# Editing a minibinder against the AmmeMemoRadiSam system radical SAM enzyme

Target, the AmmeMemoRadiSam system radical SAM enzyme (possibly one domain of it): MWFEITNLVVPTYTDDIDMIDEMCKWVAKYLGPDYPIHFSRFHPHYKLKSLPPTPVDFLEKARKVAMDNGLKFVYIGNVPGHEAENTYCPRCGRILIRRTGYVIREINIENSVCKFCGENIPGVWT

Starting binder: RRRHLQLNVPMRDEEIRRALEREFGVRADADGVFSIDALAYSEDQQARLMDLVRESADVLVLQFIRN

Here is the predicted structure of the unmutated complex.
């Protein structure tokens, strides 16, 4: 069964880059590099109004750390319009799925492969 | 300083839920979500846990938490 991994990045609680690196190593070891992982931006709400929103720069750093650990499909959530909402080919780097929020704008996967370089793209592709 | 690798996961398959309860001594909450500290278990048990997650889960919420 295909599933996805979610990490909510909350300032002071889960915004430790060394612990994110350790988590990414754990994922690579027990799950492998192919499952999608999302680093989601925290926005203040009534229960946690004293905390700032997660800096986008930190989310970008977390994504780089995940990719440096070999994770292939790494996303940033809750930052509308961010480049990391797209799916990129892990081999050639071209956009496979262009997204704005929940709206898919472009798909470049055919028969479960990148249509540019032929890299196999794991997941459920109807 | 104590670290937890907190795993929050809904399990749809009844046989898989029973295996988690029996093998890991955990129970789902009212919403059917298991909360597990993966680092409380041996490496072999962590691998087994991920095998069970692959069989039943749509989403895995995963965070390091410090106390």
């Amino acid at each position: 069964m295909w599933f996805e991994i979610t990490n909510l990045v909350v300032p002071t609680y889960t915004d430790d880059i060394d612990m994110i690196d350790e988590m990414c190593k754990w994922v690579a070891k027990y799950l492998g590099p192919d499952y999608p992982i999302h680093f989601s931006r925290f926005h203040p709400h009534y229960k946690l109004k004293s905390l700032p929103p997660t800096p986008v720069d930190f989310l970008e750093k977390a994504r780089k750390v995940a990719m440096d650990n070999g994770l292939k499909f790494v996303y940033i959530g809750n930052v509308p319009g961010h480049e990391a909402e797209n799916t990129y080919c892990p081999r050639c780097g071209r956009i496979l799925i262009r997204r704005t929020g929940y709206v898919i704008r472009e798909i470049n996967i055919e028969n479960s492969v990148c249509k540019f370089c032929g890299e196999n793209i794991p997941g459920v592709w109807t | 300083r104590r670290r937890h690798l907190q795993l929050n996961v809904p399990m749809r398959d009844e046989e898989i839920r029973r295996a988690l309860e029996r093998e890991f001594g955990v129970r789902a909450d009212a919403d059917g979500v298991f909360s597990i500290d993966a680092l409380a278990y041996s490496e072999d048990q962590q691998a087994r846990l991920m095998d069970l997650v692959r069989e039943s889960a749509d989403v895995l919420v995963l965070q390091f938490i410090r106390n």

All structures and binding outcomes here are computer predictions, not measurements.

## A57Y+R66K

What happens when the binder's loop residue Ala57 becomes tyrosine and its third-strand Arg66 becomes lysine?

Predicted affinity is much lower, so the starting design remains the current lead. Lys66 preserves arginine's salt bridge to target Asp16 and contact with Met19. Tyr57, like alanine, only grazes the target's N-terminus, but binder Arg54 loses its backbone hydrogen bond to target Met1. The bulky ring may disturb that region, though neither edit is tested alone.

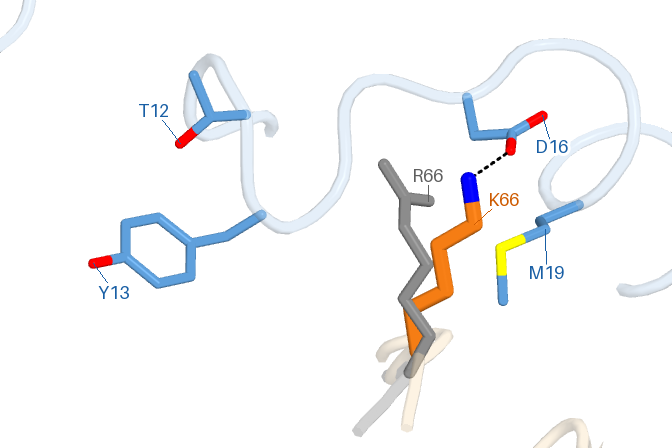
R66K, with the old side chain gray, the new one orange, and target Tyr13, Asp16 and Met19 blue. Here and below, any dashes link polar atoms that lie close in one sampled model; the text follows the consensus of the predictions, so the two can differ.

## Q46R+L62Q

How does the binder fare with arginine at 46, in its second helix, and glutamine at 62, in its third strand?

The pair is computed to be strongly unfavorable, and the binder cannot be placed reliably. In the current lead, Gln46 hydrogen-bonds to target Trp26, while Leu62 nestles against target Ile5, Met23 and Trp26. Losing that bond or burying a polar amide could each be costly.

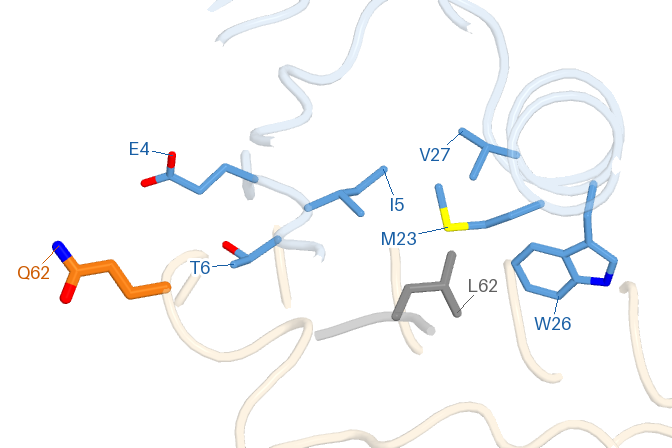
L62Q overlaid on the earlier pose, near target Ile5, Met23 and Trp26.

## V61E

What does glutamate do in place of Val61 on the binder's third strand?

Predicted affinity is higher, and this design becomes the current lead. Both side chains merely brush target Thr6, so the position probably has room for a solvated charge. Elsewhere, binder Arg54 gains contact with target Tyr35, and binder Arg66 loses its salt bridge to target Asp16. These shifts do not clearly explain the gain.

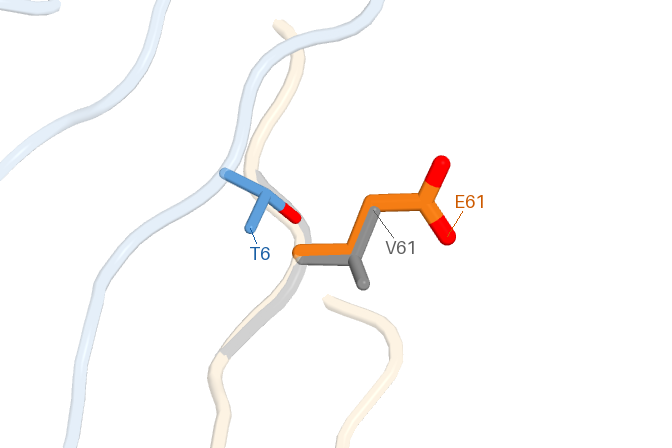
V61E beside target Thr6.

## M50A+F64M

Suppose the binder's helical Met50 shrinks to alanine while its strand residue Phe64 becomes methionine. What follows?

The combination is computed to be favorable, and both edits join the current lead. Met50 touches target Trp26, Tyr30 and Leu31, whereas Ala50 reaches only Tyr30. Met64 covers the same target helix residues as phenylalanine: Met19, Glu22 and Met23. Less bulk and more flexibility may ease the fit, but the credit cannot be divided.

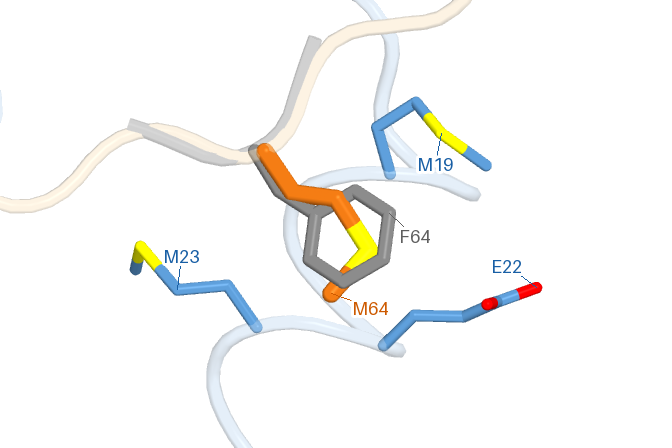
F64M against target Met19, Glu22 and Met23.

## E43V+M64K

What if the binder trades its helical Glu43 for valine and Met64 for lysine?

Predicted affinity is far lower, with no dependable model of the complex. Valine cannot reproduce Glu43's salt bridge to target Lys29, and lysine would bring a charge against target Met19 and Met23. Either could be responsible.

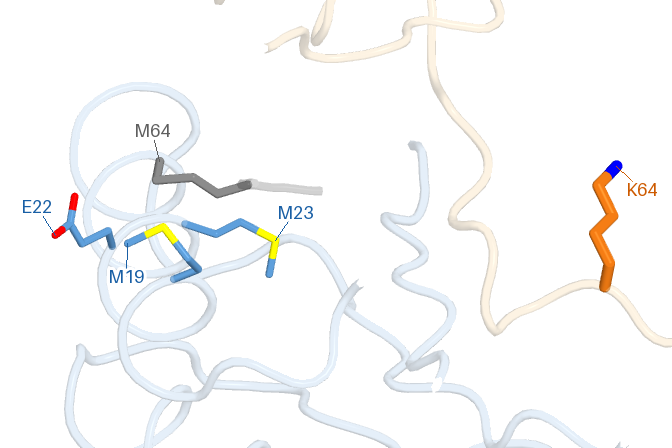
M64K superimposed on the earlier pose, beside target Met19, Glu22 and Met23.

## E43W+Q46I

How do tryptophan at 43 and isoleucine at 46 compare with the binder's polar helix residues?

They are computed to be highly unfavorable together. Trp43 lies against target Lys29 and Tyr30 but gives up the salt bridge, and Ile46 touches target Trp26 without glutamine's hydrogen bond. Binder Ala47, Ala50 and Arg54 also lose interactions with target Tyr30. Added nonpolar surface apparently cannot replace the matched polar partners.

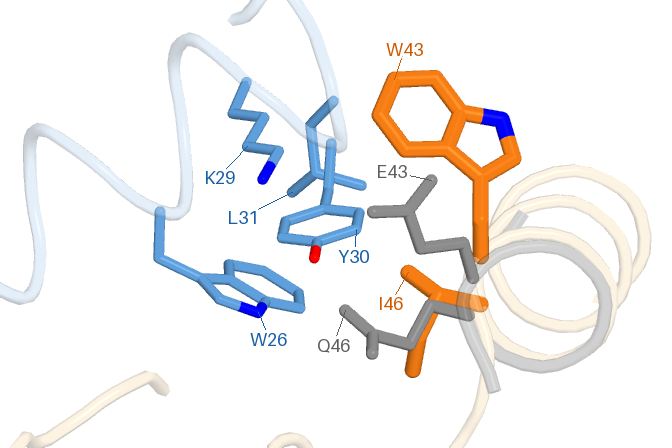
Q46I and E43W near target Trp26, Lys29 and Tyr30, with the old binder overlaid on the new pose.

## V26A

What is the effect of trimming the binder's loop residue Val26 to alanine?

Predicted affinity is essentially unchanged, and the edit is not kept. Neither side chain makes lasting contact with the target, which probably explains the indifference.

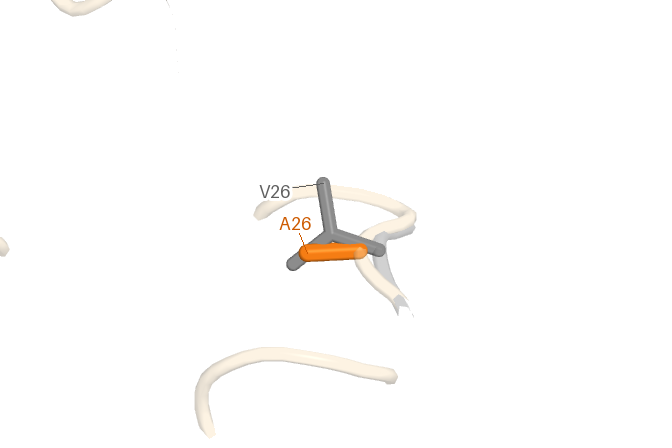
V26A, with no target residue near enough to draw.

## R3Y+L62E

What comes of tyrosine at 3, on the binder's first strand, together with glutamate at 62?

Predicted affinity is much lower, and the binder docks differently. Arg3's salt bridge to target Glu22 disappears, with Tyr3 resting against target Asn7 and Met19. Glu62 loses leucine's contacts with target Ile5 and Met23 and its backbone hydrogen bonds to Thr6 and Asn7. A carboxylate plausibly avoids this oily site, though R3Y may contribute too.

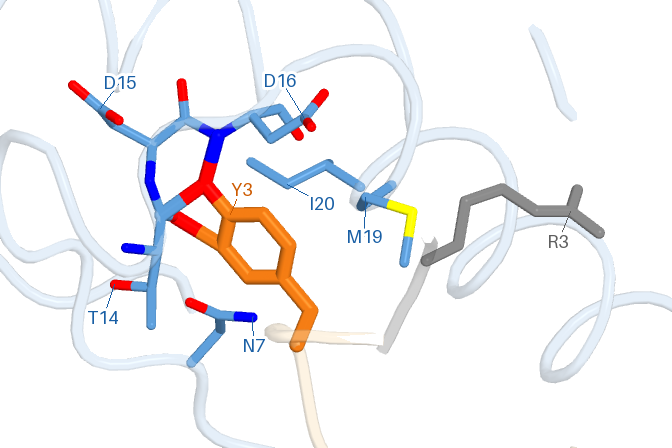
R3Y near target Asn7, Asp16 and Met19, with the old binder superimposed on the new pose.

## E55R+M64F

Where does the binder stand if its helical Glu55 becomes arginine and position 64 returns to phenylalanine?

This design is computed to be unfavorable. Position 55 still only skims target Met1, and Phe64 keeps methionine's neighbors, but binder Arg54 loses hydrogen bonds to the backbone of target Met1 and Tyr30. Alongside M50A+F64M, this suggests that methionine suits position 64 better, although neither comparison isolates it.

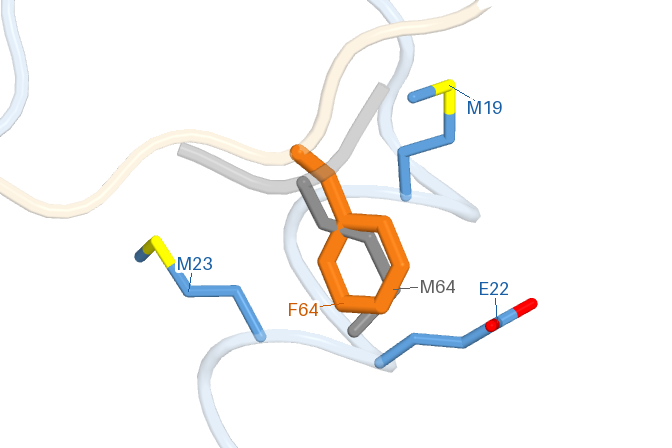
M64F beside target Met19, Glu22 and Met23.

## L60E

How does glutamate serve in place of Leu60 on the binder's third strand?

Predicted affinity is lower. Leucine leans on target Phe3 while its backbone pairs with target Glu4 and Thr6. Glu60 retains only the Glu4 pairing, and binder Asp58 loses its own backbone bond to that residue. A nonpolar side chain here seems to help hold the strands together.

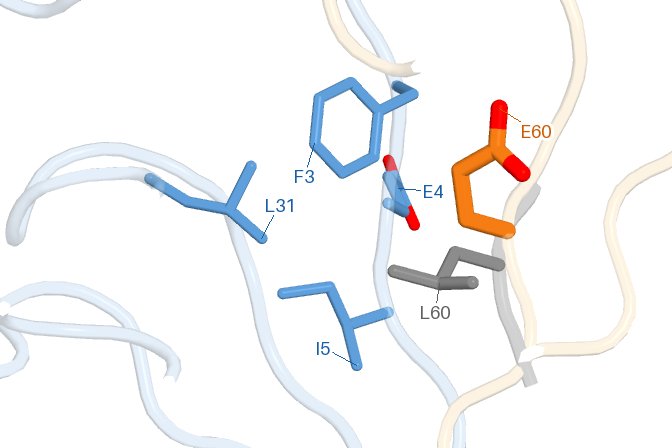
L60E among target Phe3, Glu4, Ile5 and Leu31.

## L39F+L62I

What results when the binder's loop Leu39 becomes phenylalanine and Leu62 becomes isoleucine?

The edits are computed to be unfavorable. Phe39 reaches target Glu22, whereas leucine only grazes Trp26. Ile62 keeps the existing contacts and adds target Trp26. Binder Gln63 regains a hydrogen bond to target Leu8, while binder Arg54 loses its bond to target Met1. The contacts offer no clear explanation.

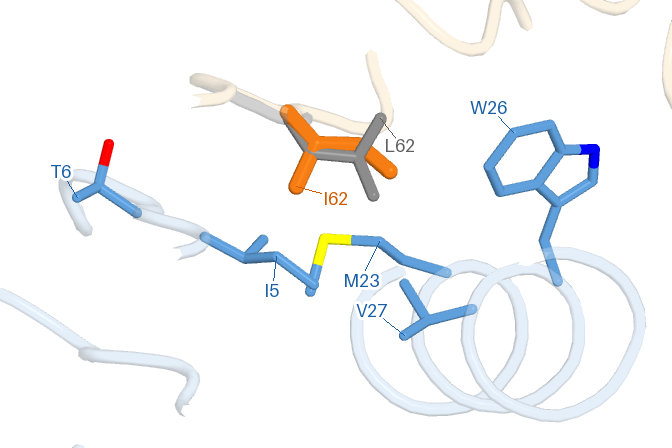
L62I near target Ile5, Thr6, Met23 and Trp26.

## L7Y+A38S

What do tyrosine at 7, in the binder's first strand, and serine at loop position 38 do together?

Predicted affinity is far lower, and no trustworthy docking emerges. In the current lead, Ala38 sits against target Trp26 and Leu7 lies at that ring's fringe. Extra bulk or new hydroxyl groups might disrupt this nonpolar patch.

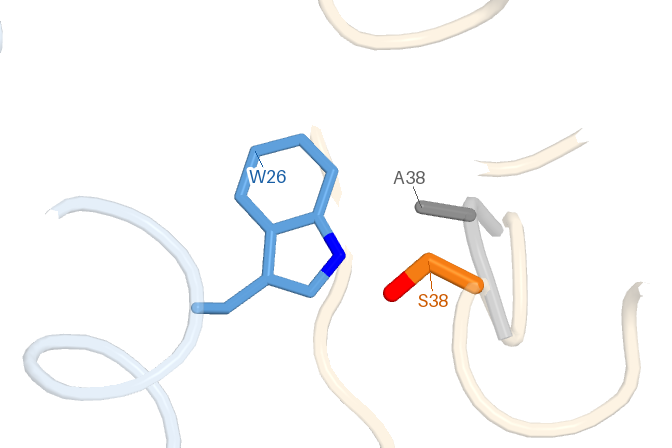
A38S next to target Trp26.

## V53A

How does shortening Val53 to alanine in the binder's second helix play out?

The edit is computed to be unfavorable. Valine presses against target Phe3, which alanine scarcely reaches, and binder Arg54 loses its hydrogen bonds to target Met1 and Tyr30. New contacts from binder Leu7, Ala50 and Val59 apparently do not compensate, suggesting that covering Phe3 matters.

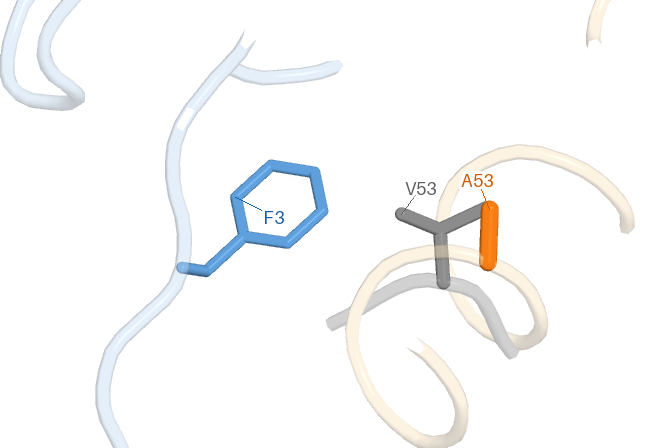
V53A beside target Phe3.

## L7I

What changes if the binder's Leu7 becomes isoleucine?

Predicted affinity stays about level, so the current lead keeps leucine. Ile7 meets target Trp26 more fully, and binder Leu60 gains contact with target Ile5. Extra contact need not mean tighter predicted binding.

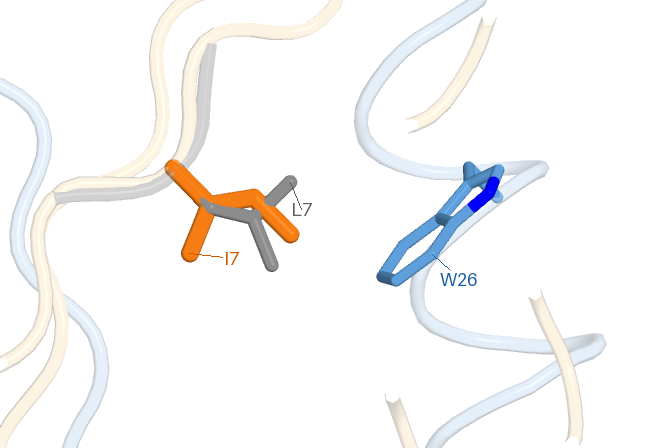
L7I alongside target Trp26.

## R12D+Q63H

What happens with aspartate at the binder's loop position 12 and histidine at strand position 63?

Predicted affinity is higher, and both edits enter the current lead. Arg12 only brushes target Met1, and Asp12 has no steady partner. His63 keeps glutamine's contact with target Thr14, adds Asn7 and restores the hydrogen bond to Leu8's backbone. A ring that also hydrogen-bonds may suit this polar site, though the charge reversal at 12 could contribute.

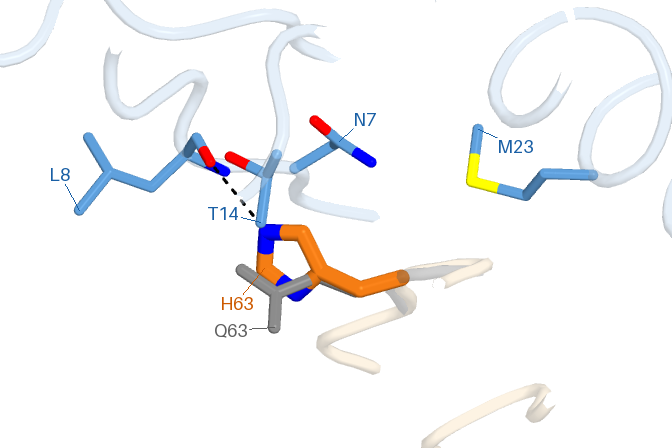
Q63H near target Asn7, Leu8 and Thr14.

## L60R+H63F

How does the binder respond to arginine at 60 and phenylalanine at 63?

The pair is computed to be strongly unfavorable. Arg60 retains leucine's contacts but brings charge beside target Phe3. Phe63 still touches target Thr14, yet loses Asn7, and its ring cannot hydrogen-bond to Leu8. Both changes plausibly carry a cost.

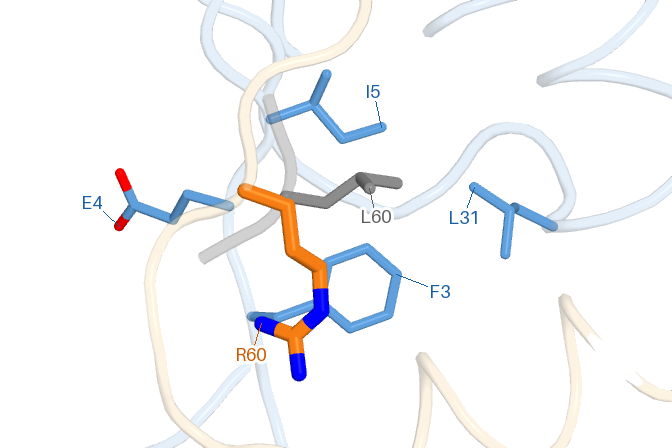
L60R among target Phe3, Glu4, Ile5 and Leu31.

## R54L

What does leucine do in place of the binder's helical Arg54?

The edit is computed to be roughly neutral and is not retained. Leu54 gives up hydrogen bonds to target Met1 and Tyr30, keeps contact with Phe3 and Tyr35, and adds Leu31. Nonpolar packing may offset the lost bonds.

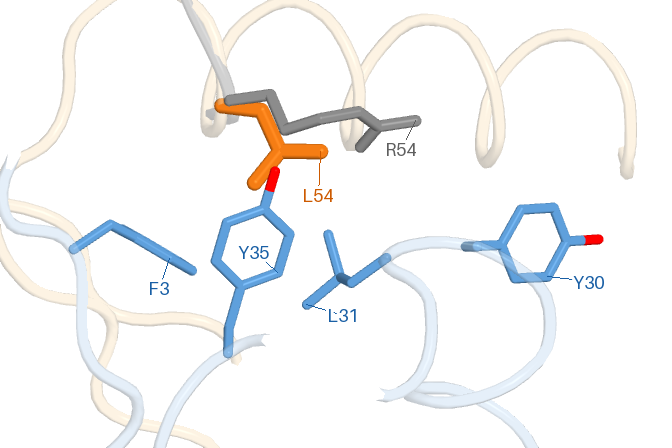
R54L near target Phe3, Tyr30, Leu31 and Tyr35.

## The edits carried forward

The best design combines V61E, M50A+F64M and R12D+Q63H, and its predicted affinity is much higher than the starting binder's.

Its sequence: RRRHLQLNVPMDDEEIRRALEREFGVRADADGVFSIDALAYSEDQQARLADLVRESADVLELHMIRN

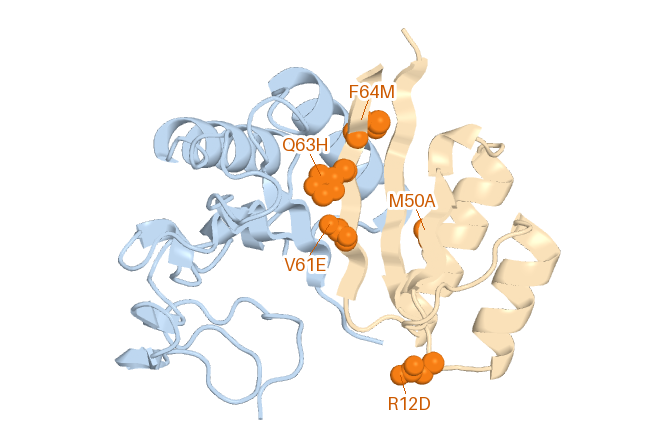
The whole final complex, with the target pale blue, the binder pale orange and the side chains that differ from the start as orange spheres.

## What this target wants from a binder

The predictions favor a binder strand that pairs with the backbone of target Glu4 and Thr6 and presents nonpolar side chains: Leu60 toward target Phe3, Leu62 toward Ile5, Met23 and Trp26, and Met64 toward Met19 and Met23. Binder Val53 also covers Phe3. Single edits support Leu60, Val53 and the lightly contacting Glu61, whereas the case for Ala50, Leu62, Met64 and the hydrogen-bonding His63 rests on paired edits.

Around this core, the favored design matches binder Arg3 with target Glu22, Glu43 with target Lys29, Gln46 with target Trp26, and Arg66 with target Asp16. Binder position 54 accepts arginine or leucine. The predictions argue against glutamate at 60 and alanine at 53. Less certainly, they disfavor polar side chains at 62, charge at 64, nonpolar replacements at 43, 46 and 63, and added bulk or polarity at 7 and 38, beside target Trp26.